User: The target is the CopZ zinc binding domain-containing protein from Desulfosarcina.

Target sequence: MTPGAFSTAHVDPSFKTCSNCGKHWGRLKDFIQDPGIELTGYMPTFDDLSTGLFLFNHRCGTTLACQVALFEHLYDGPVYRTRKKGTTECPGFCQNQTDFTPCPTECNCAFVRDILLMLKHWPKFEPPETPTAGASPDSGDNQ

Starting minibinder: SIEEEFVKEVLKPFEDRLGKEDRKIVEEYARKAMKKDKKDKKLLKKFKGSDVRKLVNNVLYIIRN

Advisor: All structures and changes in binding here are predicted, not measured.

User: The first trial is Glu21Gly + Ile25Glu + Tyr29Val + Leu60Lys. Binder Glu21 touches target Ser19, Ile25 meets Leu53 and Ala65, and Tyr29 covers Met43, Pro44, Thr45 and Leu53. Does it help or hurt?

Advisor: It hurts predicted binding badly. The pose shifts, Gly21 leaves target Ser19, and Val29 cannot keep tyrosine's hydrogen bond to the Pro44 backbone. Glu25 puts charge against greasy target Leu53, probably another cost.

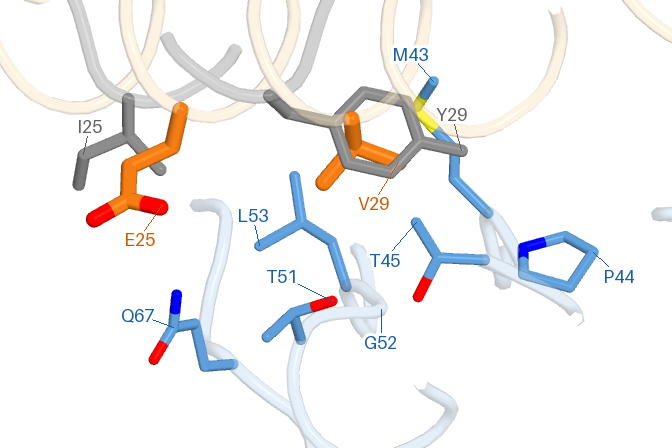
Tyr29Val and Ile25Glu near target Met43, Pro44 and Leu53, with old side chains gray, new ones orange and target residues blue. These views use one predicted model apiece and draw its polar contacts as dashes; the discussion ignores those that don't recur across predictions.

User: Binder Asp22 forms a salt bridge with target Lys16, and Leu18 touches Thr63. How does Leu18Phe + Asp22Arg + Tyr29Phe + Ile62Val affect the favourability of binding?

Advisor: It drops sharply in the prediction, leaving no reliable pose. Arg22 may repel target Lys16, and Phe29 lacks the hydrogen-bonding hydroxyl.

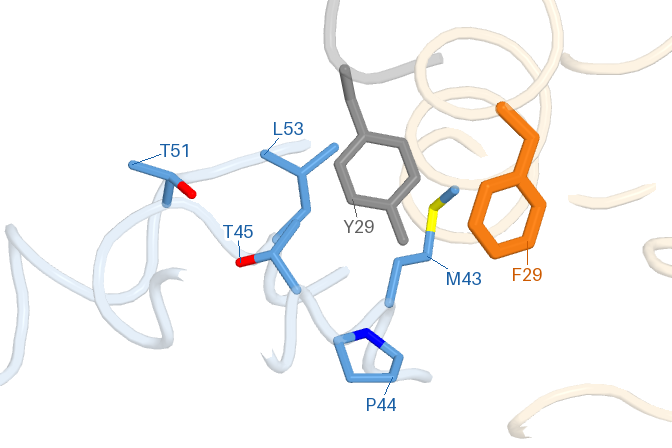
Tyr29Phe overlaid near target Met43, Pro44 and Leu53.

User: Binder Phe14 rests against target Met43, Leu55 and Thr63, and Lys36 against Asp47. Does Phe14Gln + Leu18Val + Lys36Arg bind more tightly or more loosely?

Advisor: Far more loosely, by prediction, with no trustworthy placement. Polar Gln14 plausibly suits that hydrophobic patch poorly.

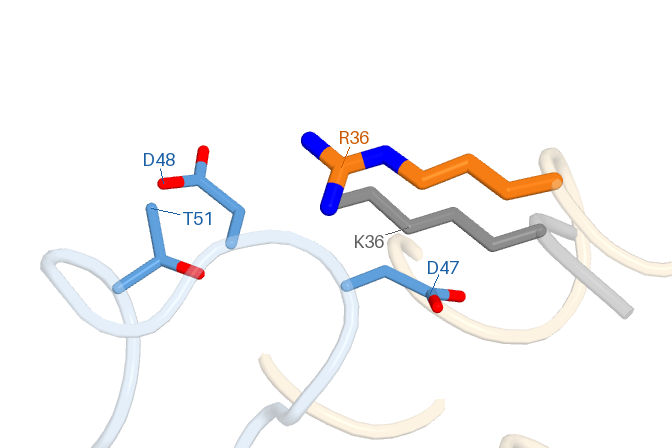
Lys36Arg overlaid near target Asp47 and Asp48.

User: Binder Tyr61 touches target Gln97 and Thr98, while Asn58 grazes Gln97. Stronger or weaker with Phe14Leu + Glu21Leu + Asn58Glu + Tyr61Leu?

Advisor: Much weaker in the model, and the pose is uncertain. Leucine may cover too little surface to replace the two rings.

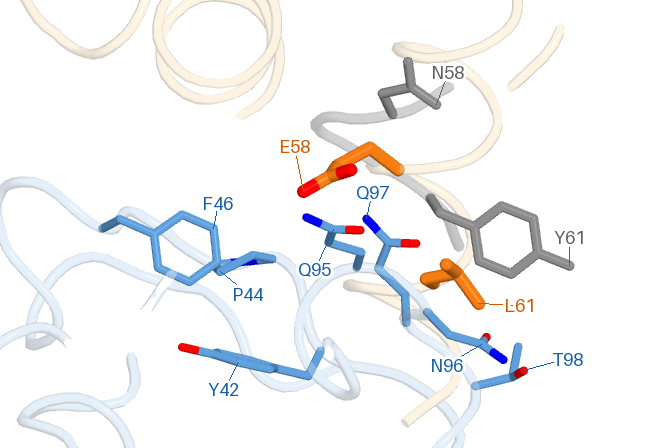
Tyr61Leu and Asn58Glu overlaid near target Gln97 and Thr98.

User: Binder Leu60 grazes target Met43 and Ile62 grazes Thr98, while Lys39 and Asn65 have no steady partners. Verdict on Lys39Val + Leu60Val + Ile62Phe + Asn65Gln?

Advisor: Beneficial, as predicted, so this becomes the reference. In a shifted pose, Phe62 lies against target Met43 and Leu55, while Gln65 touches Phe100 and pairs backbones with Thr40. The added hydrophobic cover may help, though no swap is isolated.

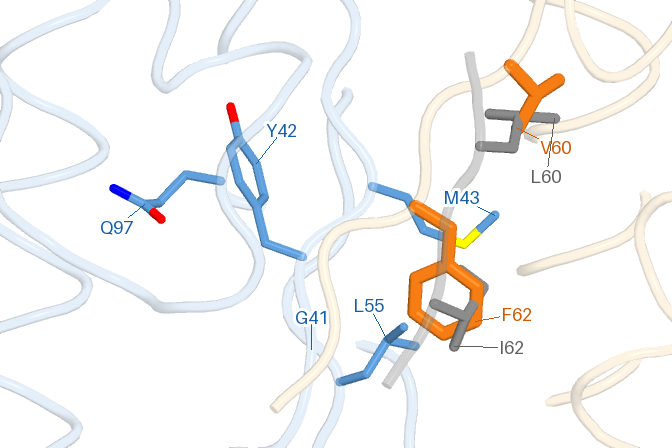
Ile62Phe and Leu60Val near target Met43 and Leu55.

User: Binder Val60 skims target Met43, and Ser50 and Val56 make no lasting contact. How would you classify Ser50Asp + Val56Ile + Val60Ile?

Advisor: Detrimental to predicted affinity. Ile60 sits more fully against target Met43, but binder Lys20 and Glu21 lose backbone hydrogen bonds to Ser19. The contacts leave the cause unclear.

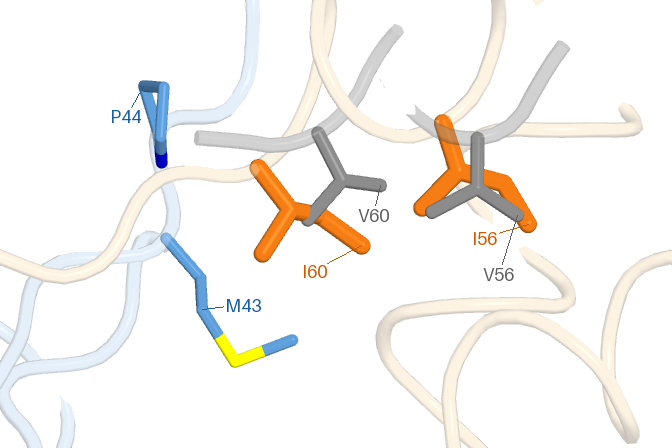
Val60Ile and Val56Ile, with target Met43 and Pro44.

User: Binder Leu18 touches target Thr63, Glu21 and Asp22 bond to Ser19, and Tyr29 to Pro44. Does Leu18Lys + Glu21Asp + Asp22Glu + Tyr29Phe help or hurt?

Advisor: It is predicted to hurt greatly, and no dependable pose emerges. Both acids keep their charge, but altered reach, a charged residue 18 or the missing hydroxyl could each matter.

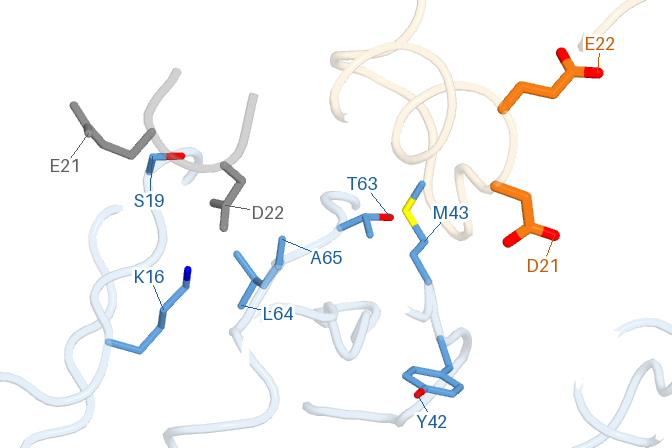
Asp22Glu and Glu21Asp overlaid near target Lys16 and Ser19.

User: Binder Arg17 hydrogen-bonds to target Thr62 and Thr63, and Tyr61 now meets Pro44, Phe46 and Gln95. What does Arg17Glu + Leu18Ala + Tyr29Thr + Tyr61Phe do to favourability?

Advisor: Computed favourability falls steeply, with the placement unresolved. Shrinking binder residues 18 and 29 while reversing the charge at 17 probably disturbs several anchors at once.

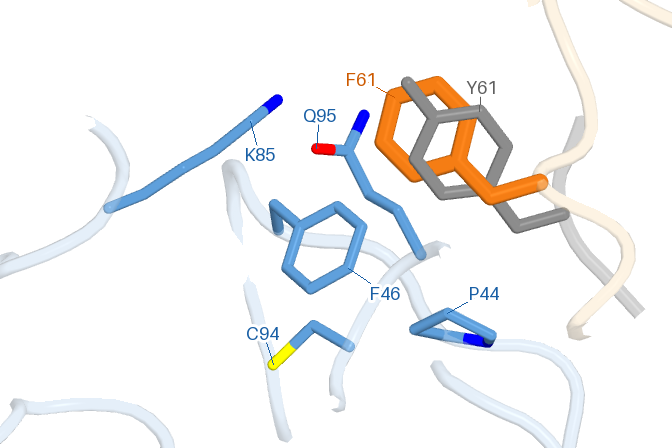
Tyr61Phe overlaid near target Pro44, Phe46 and Gln95.

User: Binder Gly19 brushes target Ser19 and Thr62, Asp22 pairs with Lys16, and Lys36 skims Asp47. Tighter or looser with Gly19Thr + Asp22Met + Lys36Arg?

Advisor: Much looser, the model suggests, and in a different pose. Thr19 bonds to target Gly61 and Thr63, but Met22 only touches Thr63. Losing aspartate's salt bridge and hydrogen bonds likely outweighs the gains.

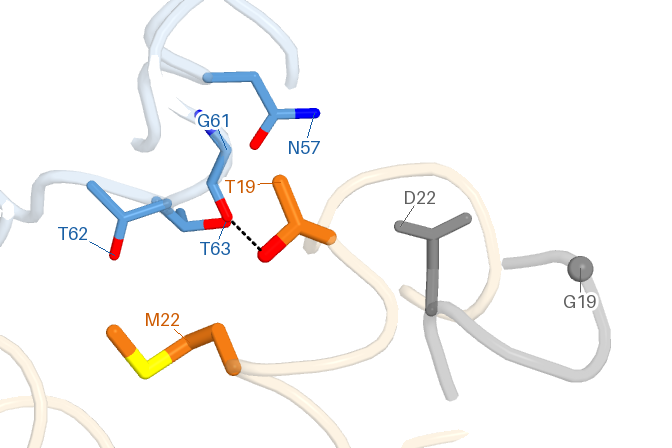
Asp22Met and Gly19Thr near target Gly61, Thr62 and Thr63.

User: Binder Phe62 covers target Met43 and Leu55, the acids at 21 and 22 hold Ser19, and Asp37 has no steady partner. Stronger or weaker with Glu21Asp + Asp22Glu + Asp37Phe + Phe62Tyr?

Advisor: Far weaker, by prediction. Glu22 keeps aspartate's contacts, but Asp21 loses the bond to target Ser19, Tyr62 only skims its patch, and Arg17 loses backbone pairing with Thr63. These scattered losses may add up.

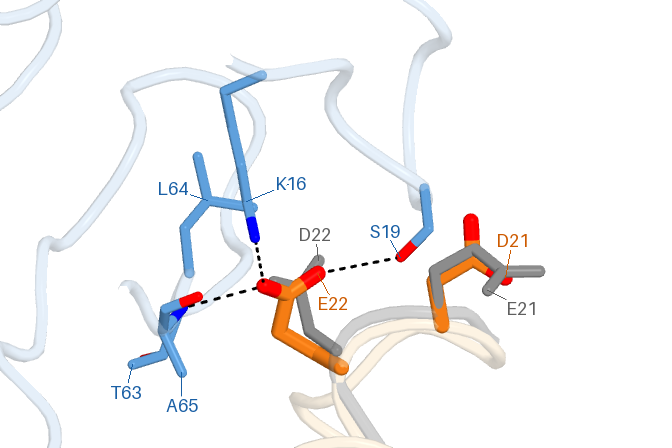
Asp22Glu and Glu21Asp near target Lys16, Ser19 and Ala65.

User: Binder Ile25 rests on target Leu53 and Ala65, and Arg17 bonds to Thr63. Verdict on Arg17Gln + Gly19Thr + Ile25Asn + Phe62Ser?

Advisor: Strongly detrimental in the model, which finds no convincing pose. Small polar side chains at 25 and 62 presumably leave hydrophobic target surface uncovered.

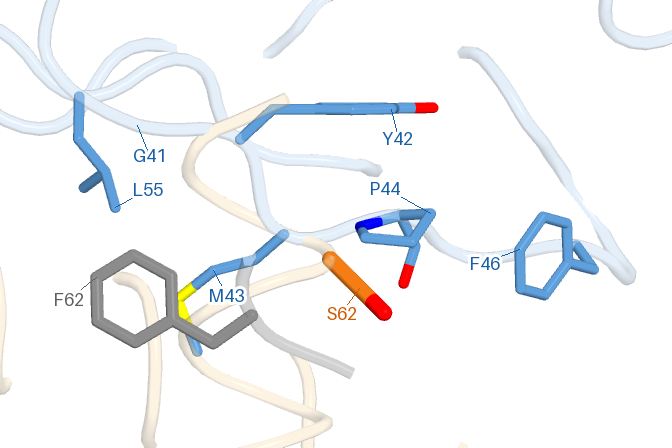
Phe62Ser overlaid near target Met43 and Leu55.

User: Binder Asp40 and Leu43 lack steady contacts, and Val60 skims target Met43. How would you classify Asp40Met + Leu43Lys + Val60Ile?

Advisor: Enhancing for predicted affinity, making this the reference. The pose shifts, and binder Met40, Lys43 and Asp37 gather around target Phe46, although Lys43 nears the like-charged Lys85. Ile60 meets target Met43 and bonds through its backbone to Gln97. Val60Ile also appeared in a losing trial, so covering Phe46 seems the likelier explanation.

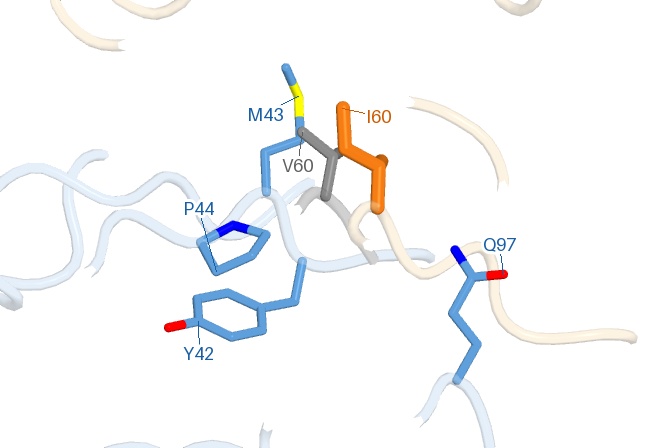
Val60Ile near target Met43 and Gln97.

User: Binder Val10 grazes target Met43, while Ile2, Glu5 and Ser50 make no stable contact. Does Ile2Leu + Glu5Lys + Val10Leu + Ser50Asp help or hurt?

Advisor: It helps predicted binding and becomes the reference. Leu10 is the only changed residue touching the target, settling against Met43, as binder Val26 now does too. Fuller burial of that methionine may offset weakened contact with target Ser19.

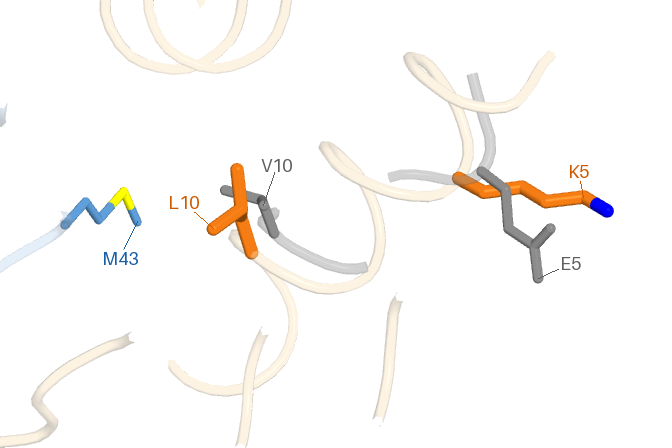
Val10Leu and Glu5Lys, with target Met43.

User: Binder Val39 now touches target Phe46 and Arg83, Gln65 meets Glu38 and Leu39, and Phe62 only grazes Thr40. How does Leu10Val + Val39Lys + Phe62Ile + Gln65Asn affect favourability?

Advisor: It falls a long way in the prediction. Val10 still touches target Met43 and Asn65 bonds to Glu38, but Lys39 gives up Phe46 and sits near positive Arg83. Lost packing and repulsion are plausible causes.

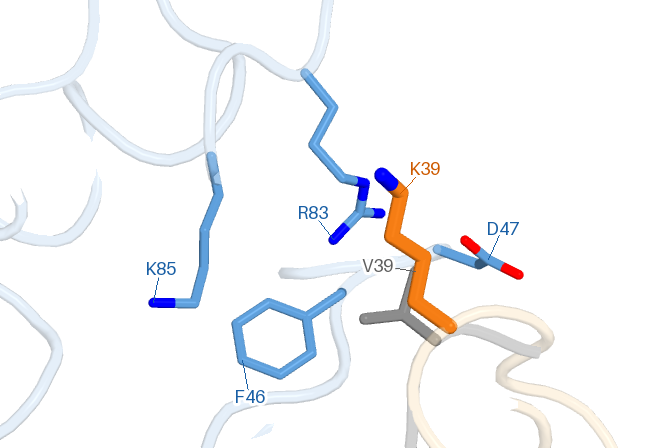
Val39Lys near target Phe46, Arg83 and Lys85.

User: Binder Asp37 bonds to the backbone of target Phe46 and Asp47, Val59 touches Phe46, and Arg17 and Ile60 bond to Thr63 and Gln97 respectively. Tighter or looser with Arg17Tyr + Asp37Lys + Val59Met + Ile60Val?

Advisor: Far looser, as modelled. Tyr17 keeps only the backbone bonds, Lys37 and Val60 lose their hydrogen bonds, and Met59 merely brushes target Phe46. A new salt bridge from binder Lys36 to target Asp48 apparently cannot compensate.

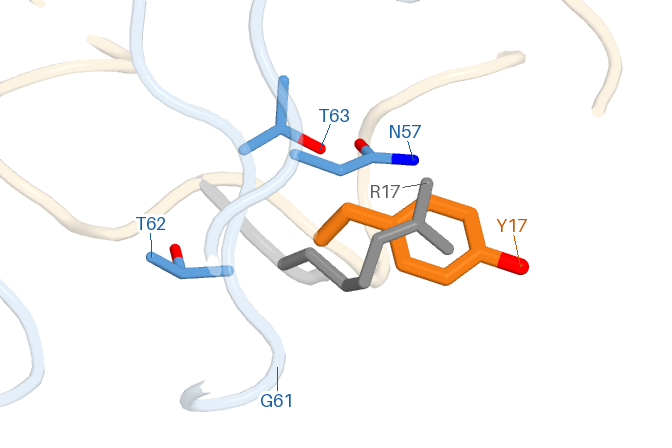
Arg17Tyr near target Thr62 and Thr63.

User: Binder Leu10 touches target Met43, Ile25 meets Leu53 and Ala65, and Asn57 and Asn58 adjoin Gln97. Stronger or weaker with Leu10Gln + Ile25Met + Asn57Arg + Asn58Leu?

Advisor: Much weaker by prediction, with no credible pose. Polar Gln10 may suit target Met43 poorly, and flexible Met25 may fit less snugly.

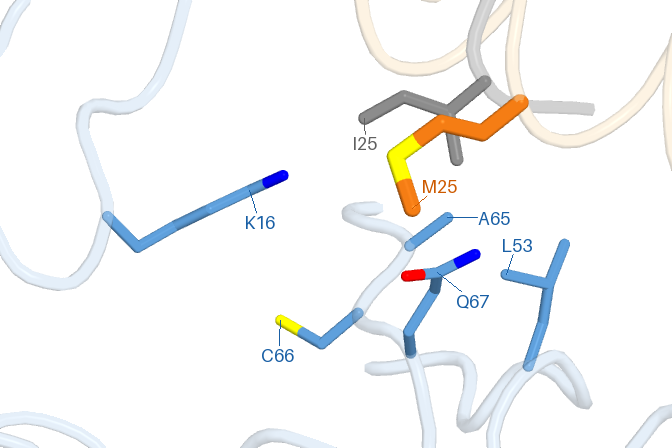
Ile25Met overlaid near target Leu53 and Ala65.

User: Which design is best overall, and what does this target want?

Advisor: The best carries the swaps from trials 5, 12 and 13. It has a confidently modelled interface and is predicted to bind far better than the start.

Final sequence: SLEEKFVKELLKPFEDRLGKEDRKIVEEYARKAMKKDKVMKKKLKKFKGDDVRKLVNNVIYFIRQ

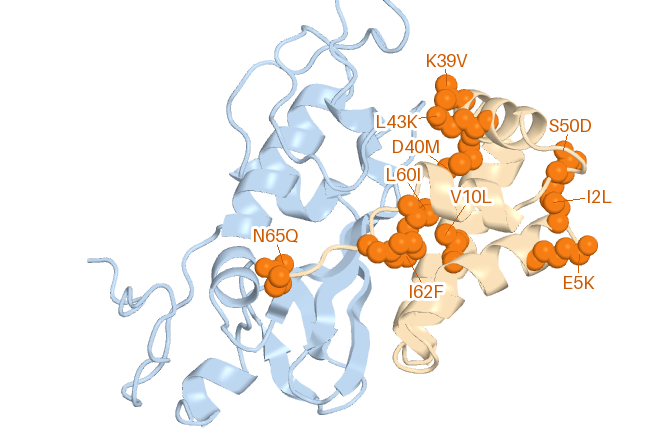
The final complex, with the target pale blue, the binder pale orange and side chains changed from the start as orange spheres.

The predictions favor hydrophobic cover over two areas. Around target Met43, Leu53 and Leu55, the binder supplies Leu10, Phe14, Ile25, Val26, Tyr29 and Ile60. Around target Phe46, it supplies Val39, Met40 and Val59.

Polar anchors border these patches. The models favor binder Arg17 against target Thr63, an acid at 22 for Lys16, the Tyr29 hydroxyl for Pro44, and Asp37 for the backbone of Phe46 and Asp47. Binder Tyr61 and Ile63 add backbone pairing with target Tyr42 and Thr40, and both touch Phe100.

The predictions argue against shrinking the binder's aromatic anchors, putting polar groups at 10, 14 or 25, removing the acid at 22, or placing lysine at 39 beside target Arg83. Because every trial combines swaps, each of these preferences remains an inference.